# Mutating a nanobody against a multiubiquitin domain-containing protein

The target is a multiubiquitin domain-containing protein from Burkholderiales.

Target sequence: MSTQQPSQGAAEHRPPPHPHPVQYEIFVNGKPRKYHHEQISYEDVVRLAFPEGPFDILYTVAFANLHGHDGTLAPGQSTAVHNGMEFRVRKTNRS

Starting nanobody, numbered sequentially along the chain: QVQLVESGGALVQPGGSLRLSCAASGFTISNNLIRWYRQAPGKEREWVAGMNAGGDETSYEDSVKGRFTISRDDARNTVYLQMNSLKPEDTAVYYCNVFLDRDYWGQGTQVTVSS

Predicted structure:
């Protein structure tokens, strides 16, 4: 069961001093990708790494940040996106 | 074979400077996230600095910000940590790290800051 809540926050309505749009540069298996959401799921990362699949097998998805707060994603999990974030996606031999 | 070899650690006086090197082989440092960590005696290894895979973004732990600089030389396949204004609390073994299919670590280089 997902523990993620929909992102329906009430934002401050004063115009910010032209912050960056929600746009990140991330790296998936060493390849740069532009990403425009504040959260990324296991499924999103797998499709970026292997656009043609297969999608009926389990992948390991590990991520690392510039500042070292590393982790993994299991199916159905998501994590916050940061600039410079690196994802490593590997096939397993499990279905 | 992926390998990271740190060098440049030494005994220095407070206020001194050192430049650490991390020579990489078996992969290209460009397009990979490279980080420096350190481990003081009796403490857990802690993150010090990082450079993103593109090389265009860096980040530093607060206590070293403004004193340490991470850089890389793509032609030499080497990452550096320039350490200025060294303090006794910077004493540690310094490790280079790359995140490829998993974390890879060098053997470390000892930095000792003592009067």
């Amino acid at each position: 069961m997902s523990t993620q809540q929909p992102s329906q926050g009430a934002a401050e309505h004063r115009p910010p001093p032209h912050p960056h749009p929600v746009q990140y540069e991330i790296f998936v298996n060493g390849k740069p990708r532009k990403y425009h959401h504040e959260q990324i799921s296991y499924e999103d990362v797998v499709r970026l790494a292997f656009p043609e699949g297969p999608f009926d097998i389990l992948y390991t998805v590990a991520f690392a940040n510039l500042h070292g707060h590393d982790g993994t994603l299991a199916p159905g999990q998501s994590t916050a996106v940061h600039n410079g974030m690196e994802f490593r996606v590997r096939k397993t031999n499990r279905s | 074979q992926v390998q990271l070899v740190e060098s440049g650690g030494a005994l220095v006086q407070p206020g001194g400077s050192l430049r650490l090197s991390c020579a990489a082989s078996g992969f290209t440092i460009s397009n990979n996230l490279i980080r420096w960590y350190r481990q003081a005696p009796g403490k857990e290894r802690e993150w010090v600095a990082g450079m993103n895979a593109g090389g265009d973004e860096t980040s530093y732990e607060d206590s070293v910000k403004g004193r340490f600089t991470i850089s890389r030389d793509d032609a030499r396949n080497t990452v550096y940590l320039q350490m200025n204004s060294l303090k006794p609390e910077d004493t540690a073994v310094y490790y280079c790290n790359v995140f490829l299919d998993r974390d890879y670590w060098g053997q470390g280089t000892q930095v000792t800051v003592s009067s």

All structures and binding changes here are computed predictions, and none has been tested by experiment.

## L100I

Predicted binding was weaker with L100I, in the binder's CDR3. The leucine's backbone had hydrogen-bonded to target R88, whereas the mutant could not be placed reliably. Isoleucine branches closer to the backbone and may have disturbed the loop.

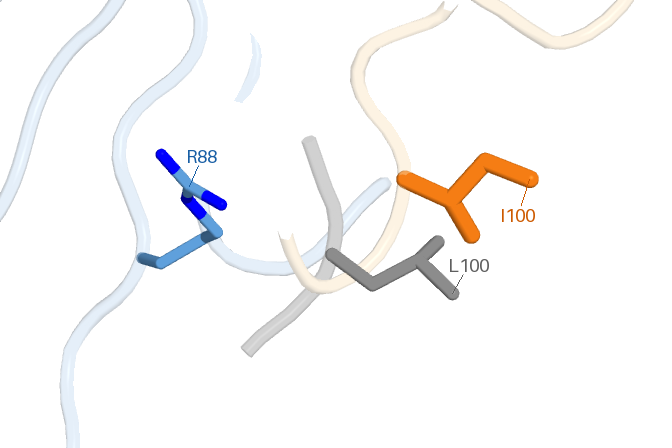
L100I beside target R88, with the old side chain gray, the new one orange and target residues blue. Here and below, any dashes link polar atoms that lie close in one sampled model; the text goes by what most predictions agree on, which may be fewer bonds.

## R35F

R35F, in CDR1, made predicted binding much weaker. The arginine had formed a salt bridge with target D70 and a hydrogen bond to the backbone of target N65. Phenylalanine can supply neither, which probably explains why no dependable pose emerged.

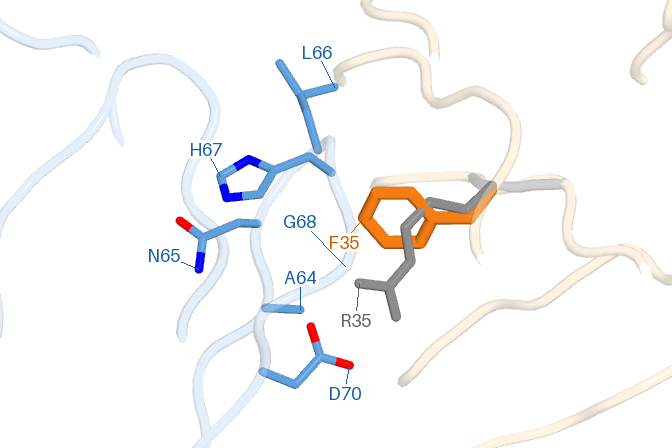
R35F laid onto the earlier pose, near target N65, L66 and D70.

## F99K

With F99K in CDR3, predicted binding was about unchanged. The phenylalanine had rested against target A62, F63, A64, E86 and R88, while the lysine formed a salt bridge with target D70. That charge pair may have offset the lost packing, but the starting design remained the running best.

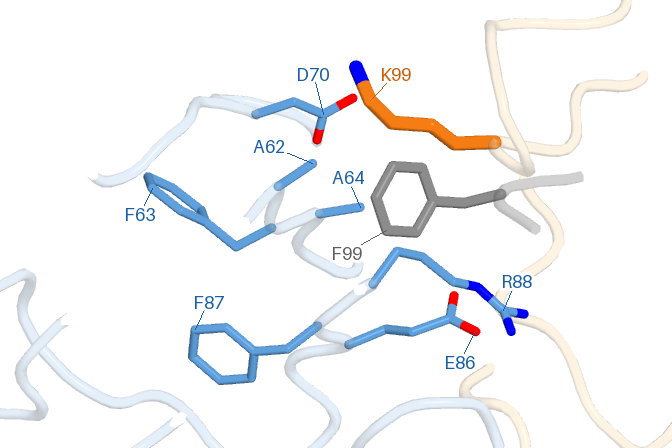
F99K among target A62, F63, A64, D70, E86 and R88.

## F99N

F99N weakened predicted binding, and the model gave no trustworthy pose. Short, neutral asparagine plausibly offered neither the ring's broad contact nor lysine's charge pairing with target D70.

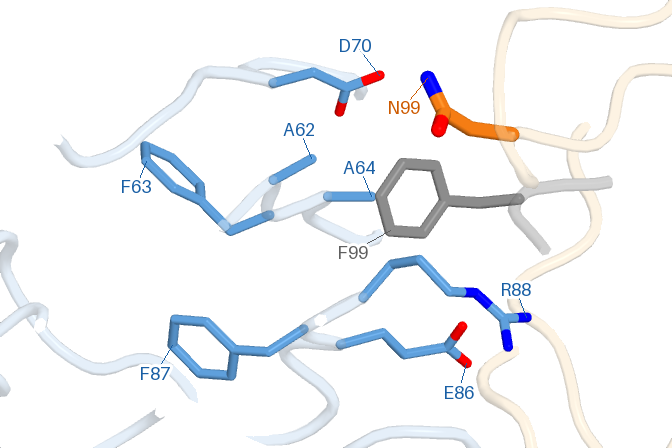
F99N near target A62, A64, D70 and R88.

## F99V and L100I

Combining F99V and L100I gave weaker predicted binding. The placement became uncertain, so neither residue's former backbone hydrogen bond to target R88 could be confirmed. L100I had already hurt alone, leaving valine's share unknown.

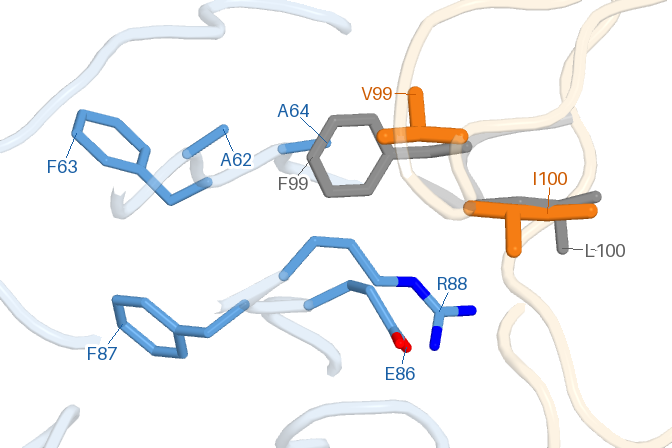
F99V and L100I laid onto the earlier pose, near target A62, F63, A64 and R88.

## E57I

Predicted binding grew stronger with E57I in CDR2, and this candidate became the running best. The glutamate had lain against target L66 and N83; the isoleucine met target E25, while binder N52 lost contact with target L66. Removing a negative charge near E25 may have helped.

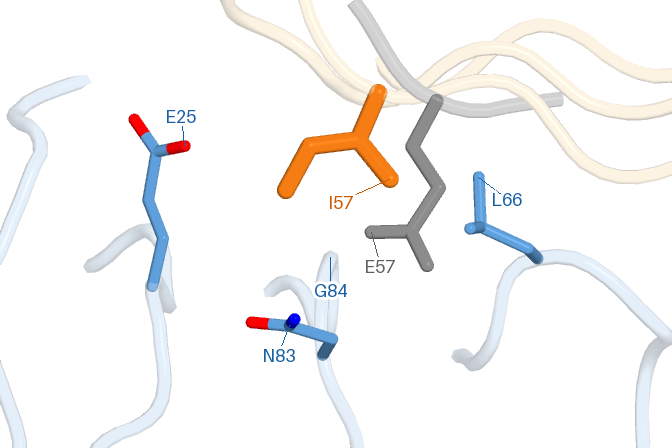
E57I with target E25, L66, N83 and G84.

## G54H and F99A

G54H in CDR2 together with F99A left predicted binding essentially level, and neither was kept. Where glycine had only grazed target F27, histidine leaned on it and hydrogen-bonded to the backbone of target G30. Alanine gave up the phenylalanine's packing and merely brushed target D70. Gains in one loop may have balanced losses in the other, though neighboring contacts also shifted.

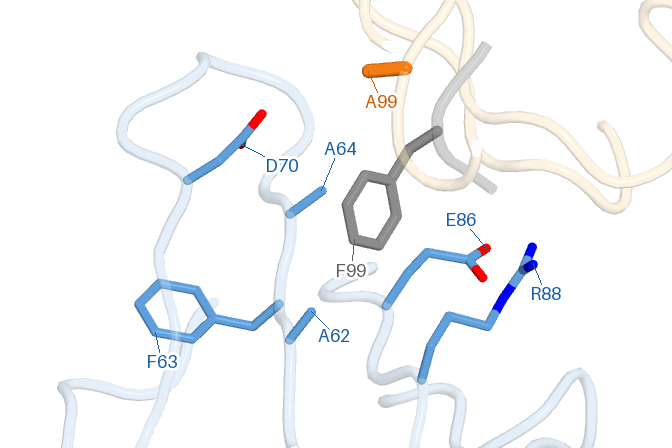
F99A near target A62, A64, D70 and R88.

## G50S

G50S, in CDR2, led to weaker predicted binding. The glycine had scarcely reached target L66, whereas serine touched it and hydrogen-bonded to its backbone. However, binder R35 lost its packing with L66, and binder I57 lost target E25. Even a small side chain may have displaced more useful contacts.

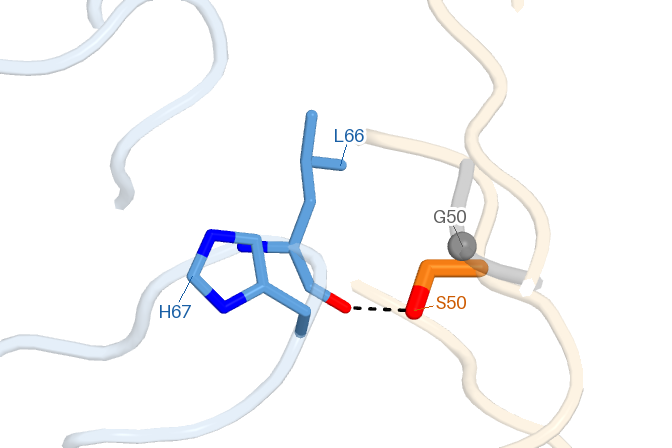
G50S beside target L66 and H67.

## A53G and I57P

Predicted binding became much weaker when A53G and I57P were combined in CDR2. Glycine lost the alanine's contact with target F27, and proline lay against target L66 and G84 instead of E25. Glycine loosens a backbone and proline constrains it, so either could have reshaped the loop.

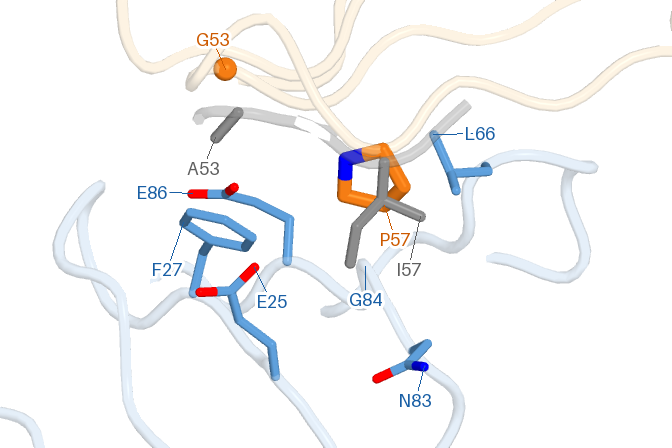
A53G and I57P near target E25, F27, L66 and G84.

## N52S

N52S, also in CDR2, strengthened predicted binding and joined E57I in the running best. The asparagine had contacted target G84; serine kept that contact and added target F27. The smaller side chain probably let the loop settle closer to the aromatic ring.

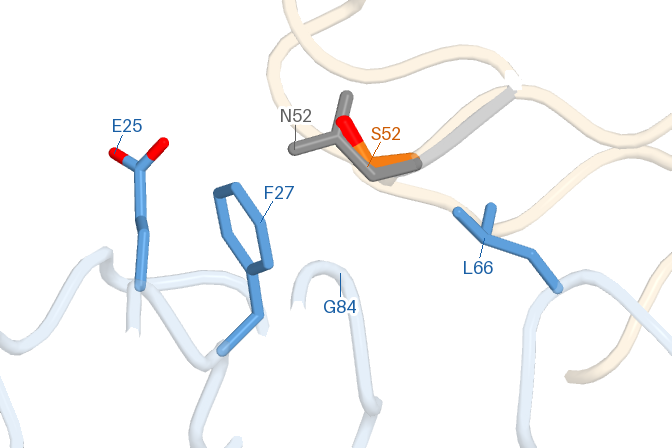
N52S with target F27 and G84.

## L100I on the E57I, N52S background

This time L100I made no appreciable difference to predicted binding and was not kept. Leucine and isoleucine both made only glancing contact with target R88. The earlier penalty did not recur, suggesting that this mutation's effect depended on the rest of the binder.

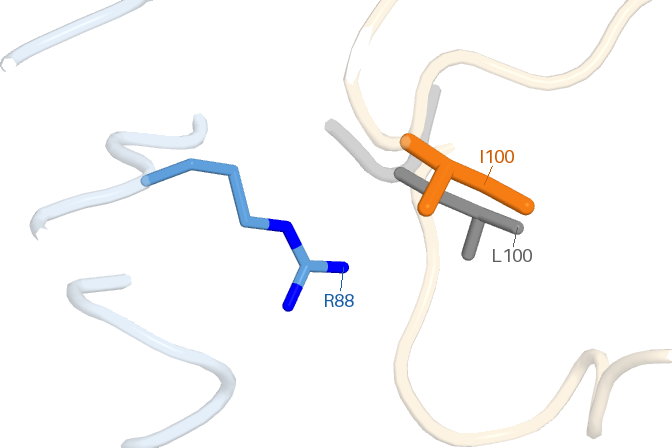
L100I next to target R88.

## L33F

Much weaker predicted binding followed L33F in CDR1. The leucine had nestled among target A64, N65, L66 and E86, but the mutant had no reliable pose. A larger, rigid ring may not have fitted that space.

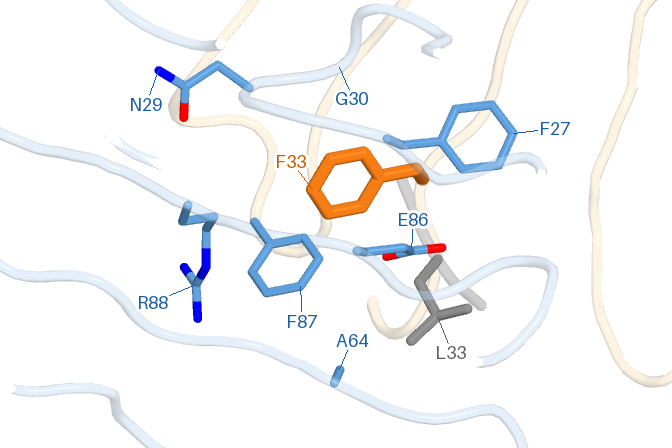
L33F near target F27, A64, E86 and R88.

## D101F

D101F, in CDR3, made predicted binding stronger and was carried into the running best. The aspartate had hardly reached target R90, while phenylalanine spread across target T60, R88, V89 and R90. Arginine has a hydrocarbon stem and a flat tip, both good partners for a ring, so the added packing is a likely cause. Binder F99 also exchanged contact with target E86 for D70.

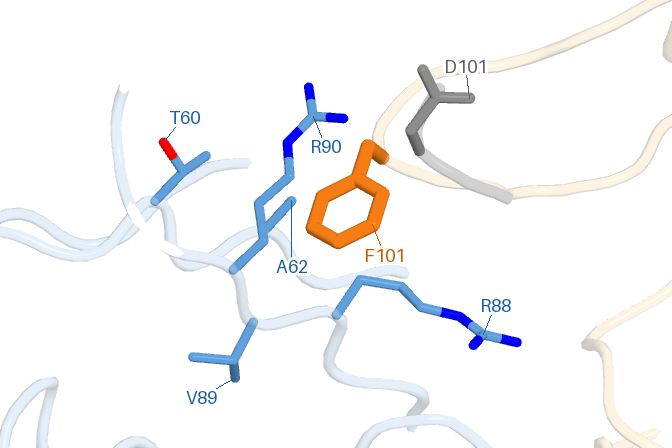
D101F with target T60, R88, V89 and R90.

## L100I and D103S

The CDR3 pair L100I and D103S produced stronger predicted binding, and both entered the running best. Binder D103 had sat close to the equally negative target D70; serine replaced that repulsion with a hydrogen bond. Binder position 100 still only skimmed target R88. The chemistry points toward the serine, but it was never tried alone.

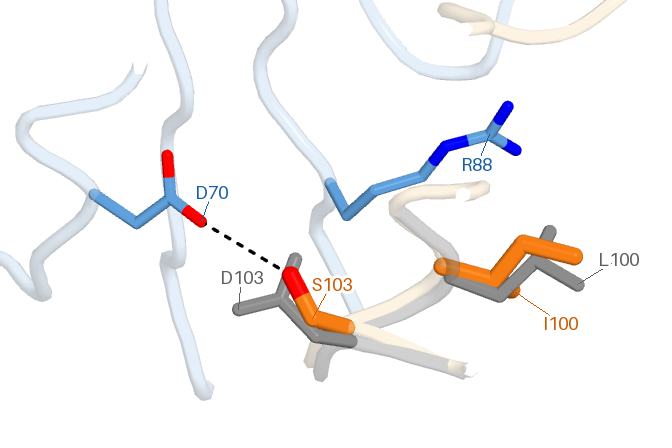
L100I and D103S with target R88 and D70.

## D56Y

Predicted binding held steady with D56Y in CDR2, so the running best stood. Tyrosine removed a negative charge near target E25 and made contact with target F27. Both changes look favorable, and the contacts do not explain the lack of gain.

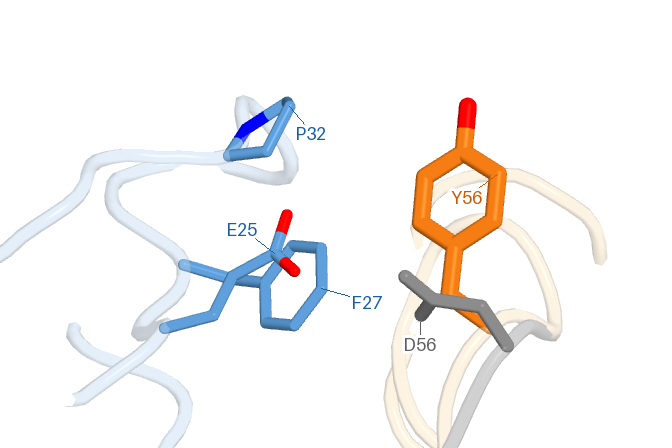
D56Y near target E25, F27 and P32.

## I57P

On its own, I57P left predicted binding about the same and was not adopted. By now the isoleucine touched target E25, L66, N83 and G84, and proline retained all but E25. This casts suspicion on A53G for the earlier drop, although the background had changed since then.

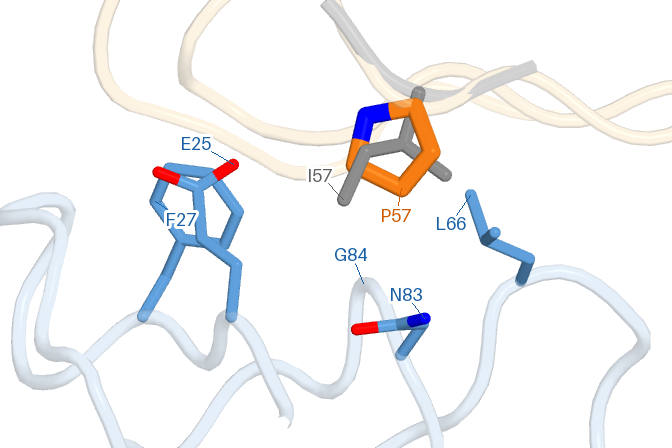
I57P among target E25, L66, N83 and G84.

## L33R

L33R gave much weaker predicted binding. The arginine left the leucine's site among target A64, N65, L66 and E86 and lay against target F27. Despite the acidic E86 nearby, a long, charged side chain apparently suited this site poorly.

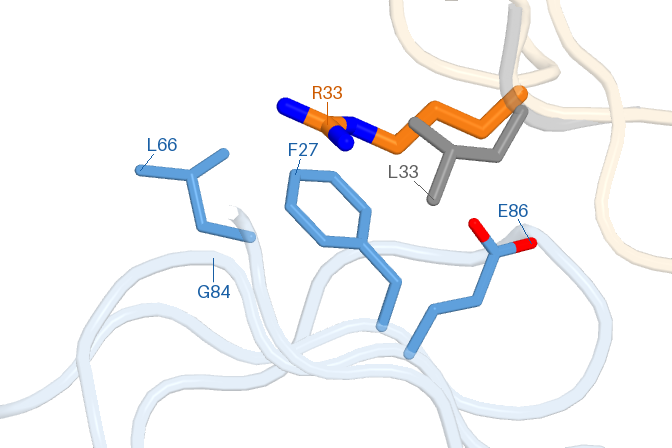
L33R with the old binder laid onto the new pose, near target F27, L66, G84 and E86.

## L33A

Predicted binding was weaker with L33A. Alanine made a backbone hydrogen bond to target E86 but lost the leucine's packing. Binder F99 also lost its packing with target R88, and binder S103 its hydrogen bond to target D70. The penalty was milder than with phenylalanine or arginine, suggesting that underfilling this site cost less than crowding it.

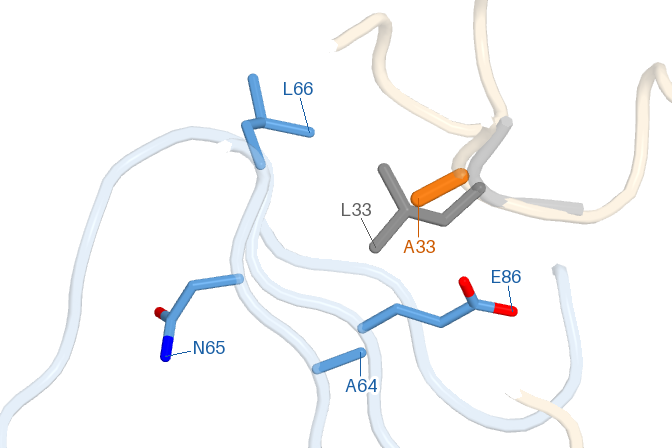
L33A with target A64, N65, L66 and E86.

## D56F

D56F brought no clear change in predicted binding and was not kept. The charge near target E25 disappeared, but the ring found no lasting partner. Taken with D56Y, this suggests that the repulsion here mattered little.

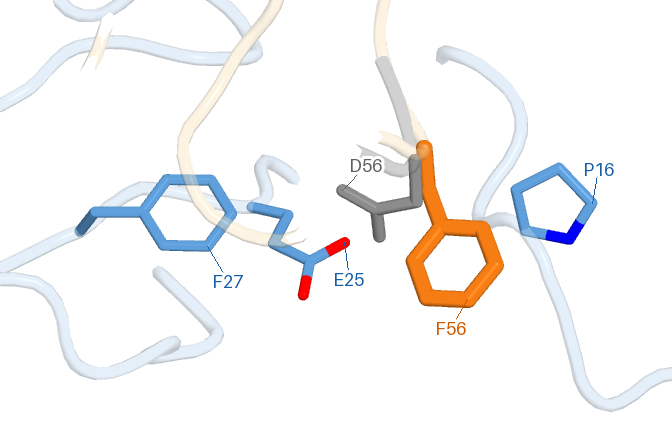
D56F near target P16, E25 and F27.

## The final design

The best design overall carried N52S, E57I, L100I, D101F and D103S. Its predicted binding was much stronger than that of the starting nanobody, and its interface was modeled with confidence.

Final sequence: QVQLVESGGALVQPGGSLRLSCAASGFTISNNLIRWYRQAPGKEREWVAGMSAGGDITSYEDSVKGRFTISRDDARNTVYLQMNSLKPEDTAVYYCNVFIFRSYWGQGTQVTVSS

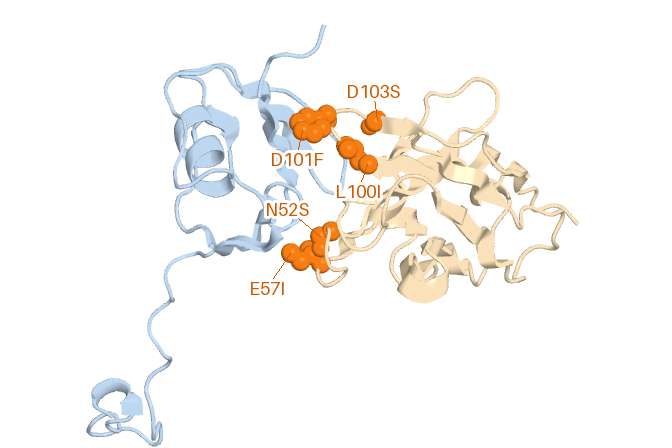
The final complex, with the target pale blue, the binder pale orange and side chains that differ from the start as orange spheres.

## What this target wants from a binder

Around target A64 to D70, the predictions favor keeping the binder's original core. Binder L33 supplies a medium-sized aliphatic side chain, and binder R35 a positive charge for target D70 and a hydrogen bond to the target backbone. Binder W47 and S59, never varied, also contact target L66.

Along the target strands bearing T60 to A64 and R88 to R90, the predictions favor an aromatic ring at binder 101. Phenylalanine also serves at binder 99, though lysine did about as well by pairing with target D70. Binder N31 and N32 add hydrogen bonds to target R88. A small, neutral hydrogen-bonding residue appears to suit binder 103, on the evidence of a paired mutation.

Near target E25, F27 and G84, the predictions favor a small serine at binder 52 and an uncharged, nonpolar residue at 57, with alanine probably worth retaining at 53. Aromatic rings at binder 56 offered no advantage.

The changes to avoid, by these predictions, are enlarging, shrinking or charging binder L33, trading R35 for a nonpolar ring, placing asparagine at 99, and crowding G50, even when doing so adds a hydrogen bond.